Biochemist: The target is a DUF2513 domain-containing protein from Ignavibacteriota: MKRDYDLIRFILIDVEADVDEWSDAVNQQAKAEYDVINGHVELLVDHGELKYPTDNKGQYDVLIDGTWIPSLCKLTMEGHDLLGNIRNPSIFKKIKQKVENIGGQVSLEIFKTVAAETFKSAVGIS

The starting design is a 66-residue minibinder: SEKEEERAILEKELAYYSEEFSQVMKKYKAAKRAGASEDVIDSYARELIALNKIKFDIRRKLRALQ

Here is the predicted structure of the unmutated complex.
């Protein structure tokens, strides 16, 4: 799956807001394609930015059509840290420019590293 | 204009079904918390899925107007 870091940012904002359904920002970014939204949520859960409840069989408690419910997602500490680094639109634009200069499709780990360094630089932390 | 009027109608429909989704979601979560039967929980889950399909179609129409 191709990673959409704009979509990741909107998903994290929605989870922080504890919404019951994905916002217009998430839906517009994903063109209302459920597989795109669901795939990015699964990536964030598997990578550890989000936590999601499991059923009595140890599987994620998604709806029977595979839908993830945003209000059942919780930000982990890693999720909060990532969102803190990318929330500001001006800083996020700089992060995206740096990622594009690397080749455009970087792992989430590399993206988080670029985000942390760009945020520190933007706020004057040495 | 006719495009703005169609958009307004679709936005009203989306708001209506989003409110229904919210109400069913509350019932779904309450049923899970209360340990209701699987039949009751599955019934609410099917309502959520049906509402998502309706909202998906409305969002597609709205996107086509942009």
């Amino acid at each position: 799956m191709k990673r959409d870091y704009d979509l990741i940012r909107f998903i994290l904002i929605d989870v922080e807001a504890d919404v019951d359904e994905w916002s217009d920002a998430v839906n517009q970014q994903a063109k209302a394609e459920y597989d795109v939204i669901n795939g990015h949520v699964e990536l964030l859960v598997d990578h550890g930015e989000l936590k999601y409840p499991t059923d009595n069989k140890g599987q994620y408690d998604v709806l029977i059509d595979g839908t993830w419910i945003p209000s059942l997602c919780k930000l982990t500490m890693e999720g909060h840290d990532l969102l803190g680094n990318i929330r500001n639109p001006s800083i996020f634009k700089k992060i995206k420019q740096k990622v594009e200069n690397i080749g455009g499709q970087v792992s989430l780990e590399i993206f988080k590293t670029v985000a942390a360094e760009t945020f520190k630089s933007a706020v004057g932390i040495s | 204009s006719e495009k703005e009027e169609e958009r307004a109608i679709l936005e009203k429909e989306l708001a209506y079904y989003s409110e229904e989704f919210s109400q069913v979601m509350k019932k779904y979560k309450a049923a899970k918390r209360a340990g209701a039967s699987e039949d009751v929980i599955d019934s609410y889950a099917r309502e959520l899925i049906a509402l998502n399909k309706i909202k998906f179609d409305i969002r597609r129409k709205l996107r086509a107007l942009q």

Where do they meet?

Structural biologist: The binder's two helices cover a site that combines the target's acidic D20, E21 and D61, its nonpolar L63, I64 and I69, and a stretch from N27 to Y34. Every structure and binding effect we discuss is a computed prediction, not a measurement.

Biochemist: The first step is N52L, in the binder's second helix, where asparagine grazes target Y34 and T67.

Structural biologist: It is predicted to be harmless but no help, so N52 stays. Leucine only brushes target T67, apparently finding little to bury itself against.

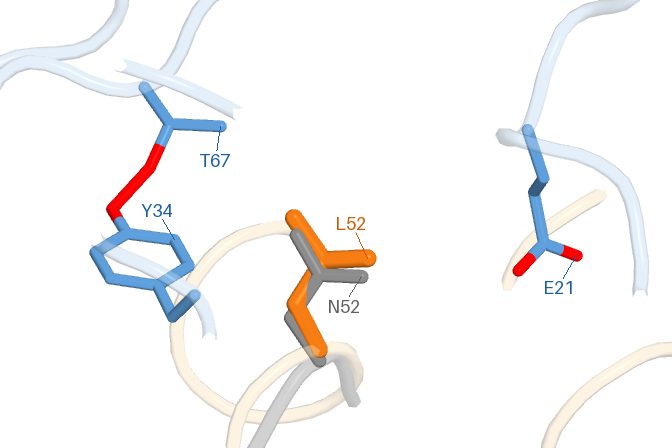
N52L near target E21, Y34 and T67, with the old side chain gray, the new one orange and target residues blue. Here and below, any dashes link polar atoms that lie close in one sampled model; the discussion ignores those that don't recur across predictions.

Biochemist: What about F56S, on the same helix? That phenylalanine rests against target A32 and Y34.

Structural biologist: The modelled interaction gets weaker. Serine hydrogen-bonds to the target's A32 backbone, but the ring's packing is gone, and binder I49 loses target I64. The new bond probably cannot replace that buried surface.

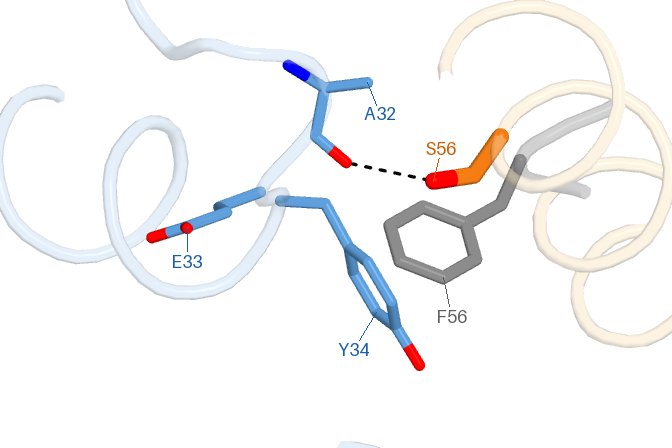
F56S beside target A32, E33 and Y34.

Biochemist: In the first helix, binder Y28 lies on target L63 and I69. How does Y28M fare?

Structural biologist: It is predicted to diminish binding sharply. No reliable pose emerges, so I can only suggest that flexible methionine is a poor substitute for a broad ring.

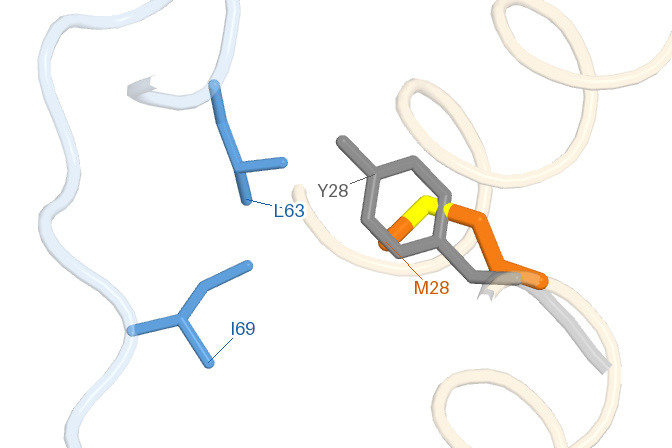
Y28M laid onto the earlier design's pose, with target L63 and I69.

Biochemist: S18A, also in the first helix, changes a serine that hydrogen-bonds to target E21.

Structural biologist: That comes out behind in the prediction. Alanine makes no lasting contact, the pose shifts, and binder R59 loses its salt bridge to target E21. The hydroxyl may help position the binder.

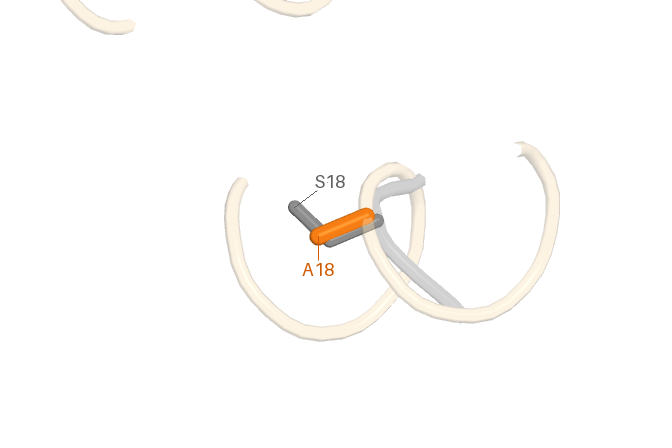
S18A, with the earlier binder laid onto the variant's pose.

Biochemist: And R63L, late in the second helix? The arginine leans on target K31 and hydrogen-bonds to its backbone.

Structural biologist: This is predicted to boost binding, giving a new best design so far. Leucine packs against target Q28 and K31, and binder R59 gains a salt bridge to target D24. Leucine probably suits the lysine's hydrocarbon stem without bringing another positive charge near it.

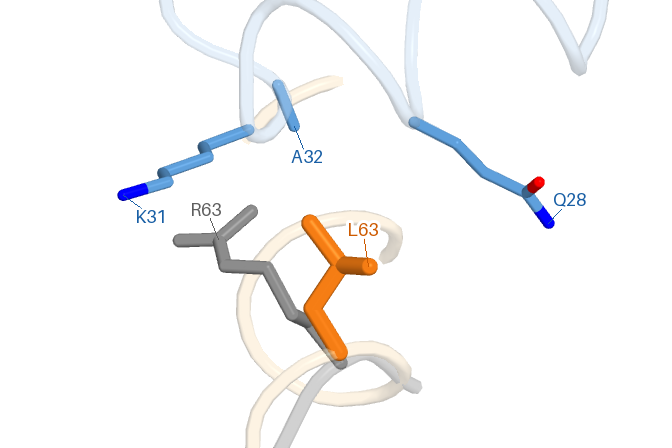
R63L with target Q28, K31 and A32.

Biochemist: Then L63D replaces that new binder leucine, which sits against target Q28 and K31.

Structural biologist: It is computed to be highly unfavorable. Aspartate holds no steady contact and the pose moves, pulling binder Y28 off target L63 and I69, and binder I49 off target D65. A short, charged group seems unable to supply the packing.

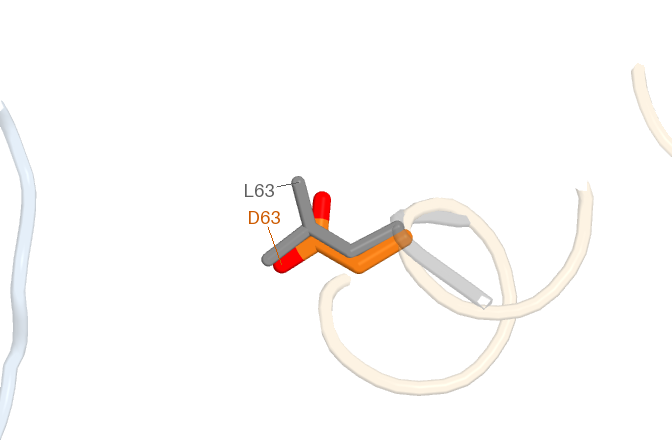
L63D, with the earlier binder laid onto the variant's pose.

Biochemist: Back on the design carrying R63L, binder F56 touches target A32, Y34 and I37. What does F56Y do?

Structural biologist: The modelled interaction gets stronger, and this mutation is carried forward too. Tyrosine keeps target A32 and Y34, gives up I37, and both packs against N27 and hydrogen-bonds to it. Unlike serine, it offers a hydroxyl while keeping the ring, which likely explains the gain.

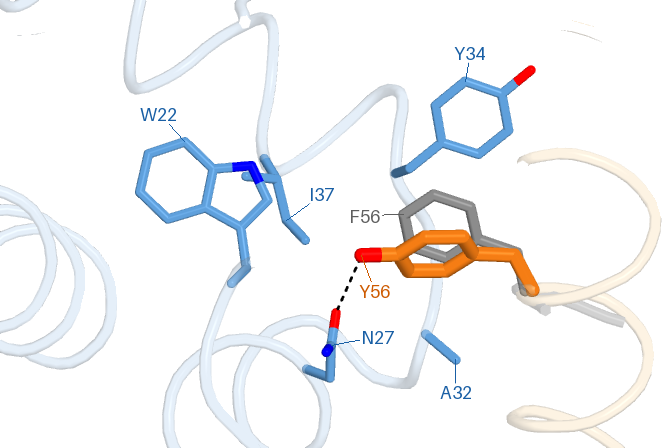
F56Y among target W22, N27, A32, Y34 and I37.

Biochemist: R59E is a helical turn further along. The arginine pairs with target E21 and lies against N27.

Structural biologist: It is predicted to be harmful. Glutamate puts negative charge near target D24. Binder Y56 picks up target I37 and binder L63 picks up Q28, but that apparently cannot offset losing arginine's contacts.

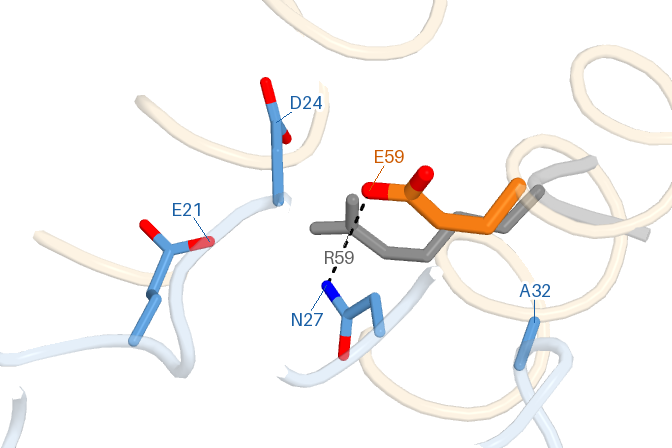
R59E with target E21, D24, N27 and A32.

Biochemist: Binder K32, in the first helix, forms a salt bridge with target D61. How about K32F?

Structural biologist: That comes out far behind in the prediction. The ring rests against target D61 but cannot complement its charge, which is probably what matters here.

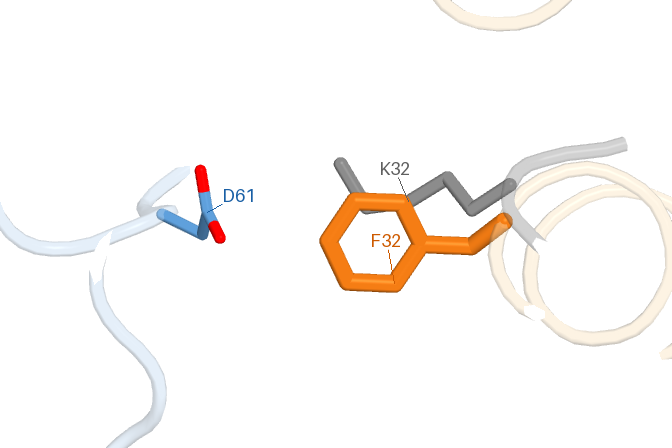
K32F next to target D61.

Biochemist: F21I alters a first-helix ring that packs against target E21.

Structural biologist: The modelled interaction gets much weaker. Isoleucine finds no stable partner, and binder K29 loses its salt bridge to target D20, although binder Y56 gains I37. The shorter, branched side chain may lack the reach.

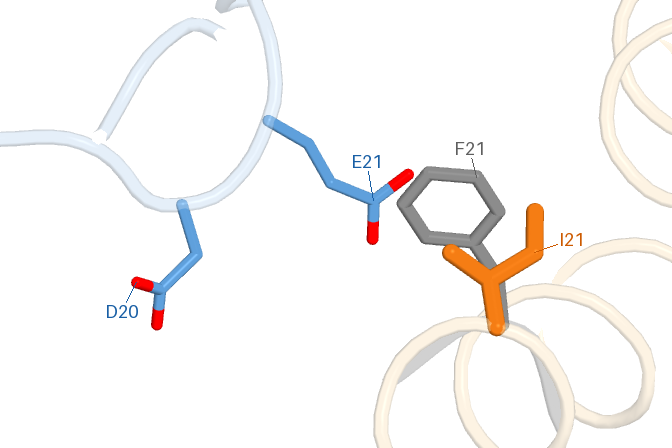
F21I near target D20 and E21.

Biochemist: What if binder R59, with its contacts to target E21 and N27, goes neutral in R59N?

Structural biologist: The mutation is computed to be very unfavorable. Asparagine merely skims target N27 and A32, while binder Y56 and L63 make the same gains as with glutamate. Both replacements suggest a need for length and positive charge, but the contacts don't explain why the neutral one fares worse.

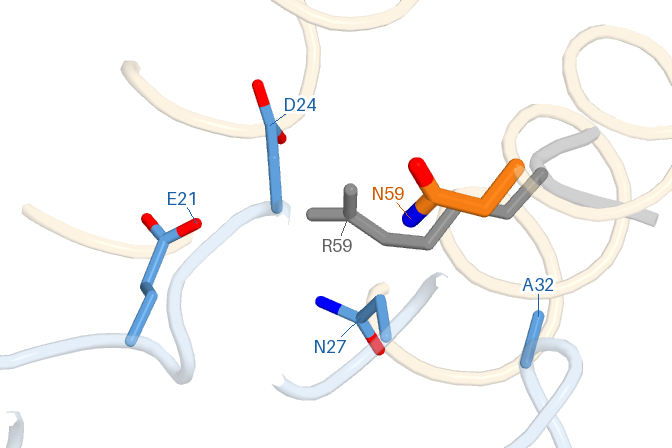
R59N with target E21, D24, N27 and A32.

Biochemist: Next is I49R, in the second helix. The isoleucine nestles against target L63, I64 and D65.

Structural biologist: Predicted binding is greatly diminished. Arginine keeps only target I64, and binder Y28 loses I69, though binder Y56 gains I37. A long, charged side chain seems ill suited to this largely nonpolar patch.

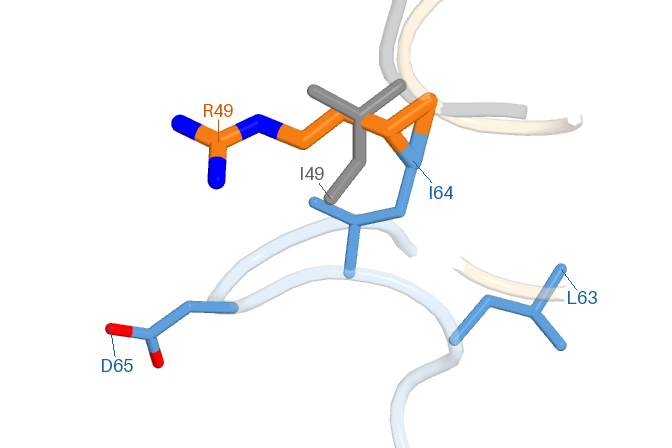
I49R beside target L63, I64 and D65.

Biochemist: And I49K, replacing the same isoleucine on target L63, I64 and D65?

Structural biologist: It too falls far behind in the prediction. Lysine touches target I64 and D65 without forming a salt bridge. Like arginine, it loses target L63, so that hydrophobic contact looks important.

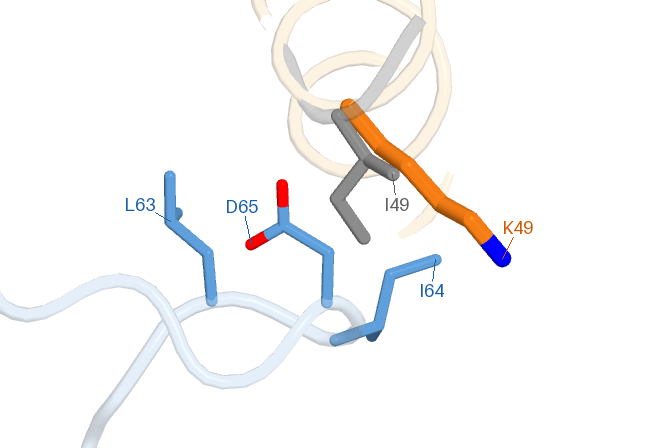
I49K beside target L63, I64 and D65.

Biochemist: Y28H puts a different ring where the binder's tyrosine covers target L63 and I69.

Structural biologist: The modelled interaction weakens, though less than with methionine. Histidine only grazes those residues, while binder Y56 gains target I37. A smaller, more polar ring probably does just part of the job.

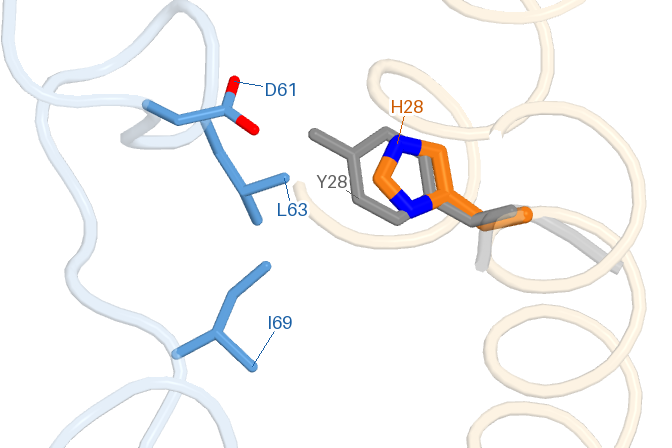
Y28H with target D61, L63 and I69.

Biochemist: What happens with K55H? That second-helix lysine makes a salt bridge to target E21.

Structural biologist: It is computed to be unfavorable. Histidine hardly reaches target E21. Binder S18 gains a hydrogen bond to that glutamate, but binder R59 loses its bridge to it, and binder R60 leaves target A32. Histidine is shorter and mostly uncharged, the likely problem.

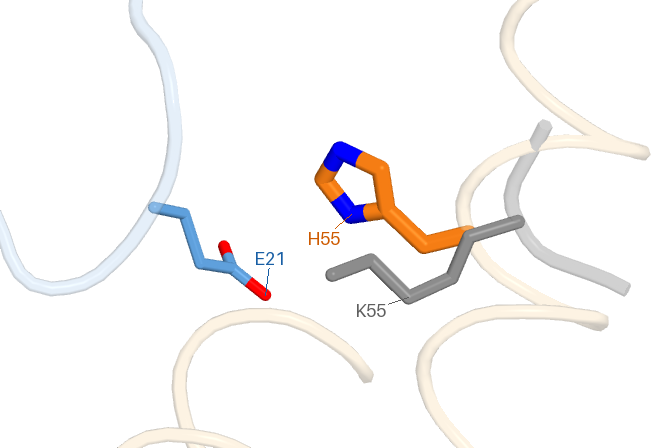
K55H near target E21.

Biochemist: Y28D goes back to the binder's tyrosine on target L63 and I69.

Structural biologist: It is predicted to be very harmful. Aspartate makes no lasting contact, and binder K29 loses both its salt bridge to target D20 and its hydrogen bond to S71. All the replacements here point to a need for a large aromatic face.

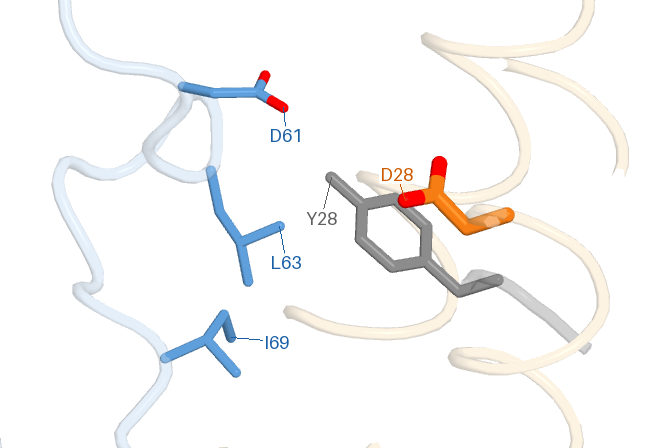
Y28D with target D61, L63 and I69.

Biochemist: Consider R60H, in the second helix. The arginine packs against target A32 and hydrogen-bonds to its backbone.

Structural biologist: This comes out ahead in the prediction and becomes the best design so far. Histidine keeps both interactions. Binder S18 gains a hydrogen bond to target E21 and binder Q66 gains one to target Q28, while binder R59 loses its bridge to E21. With the local contacts unchanged, the cause is unclear, though those adjustments may contribute.

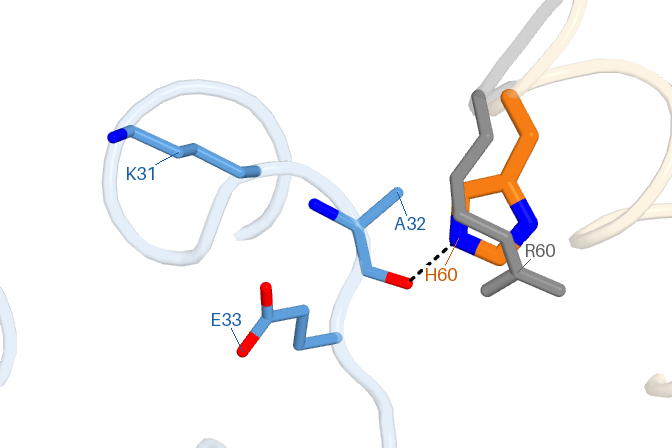
R60H with target K31, A32 and E33.

Biochemist: Binder L63 now rests on target K31 and A32. What about L63E?

Structural biologist: The modelled interaction gets far weaker, and no trustworthy pose is found. As with aspartate, the nearby target lysine does not rescue an acid, which suggests this position depends on nonpolar packing.

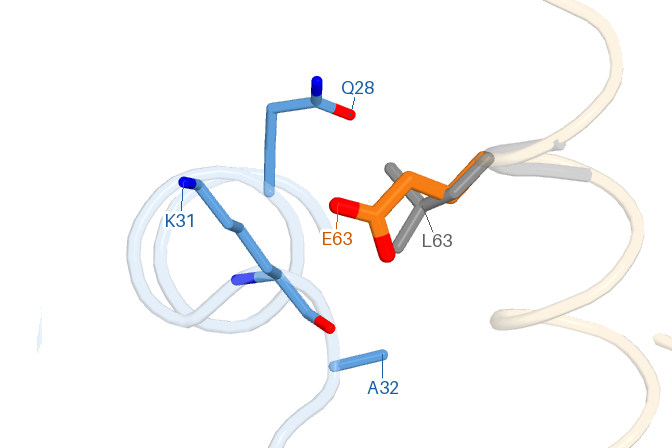
L63E laid onto the earlier design's pose, with target Q28, K31 and A32.

Biochemist: Which design is best overall?

Structural biologist: The one combining R63L, F56Y and R60H. It comes out far ahead of the start in the prediction, with a confidently modelled interface. Its sequence is: SEKEEERAILEKELAYYSEEFSQVMKKYKAAKRAGASEDVIDSYARELIALNKIKYDIRHKLLALQ

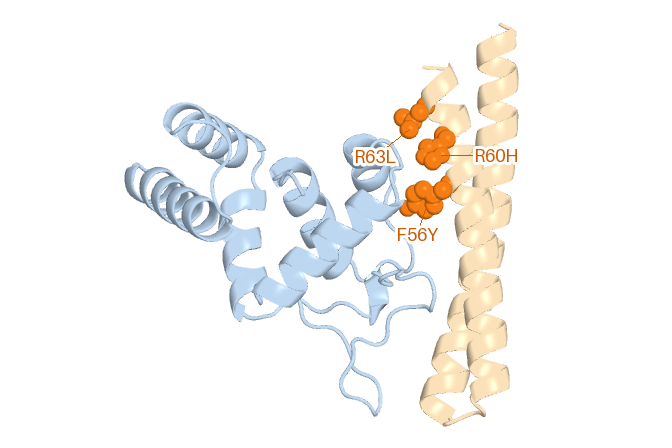
The final complex, with the target pale blue, the binder pale orange and the side chains that differ from the start as orange spheres.

Biochemist: So what does this target want from a binder?

Structural biologist: The predictions favor hydrophobic packing combined with charges that complement its acids. Binder Y28 supplies a large ring for target L63 and I69, and binder I49 a branched, nonpolar partner for target L63. Along the target's N27 to Y34 stretch, they favor tyrosine at binder position 56, histidine at 60 and leucine at 63.

For the acids, they favor long, positive side chains: binder K32 for target D61, K55 for E21, and R59 for D24 or E21. Binder K29 also pairs with target D20, though no step tests it. Binder S18 and F21 add a hydroxyl and a ring beside target E21.

They disfavor giving up or shrinking the rings at binder positions 21, 28 and 56, removing the positive charges at 32, 55 and 59, and placing long basic side chains at 49 or acids at 63.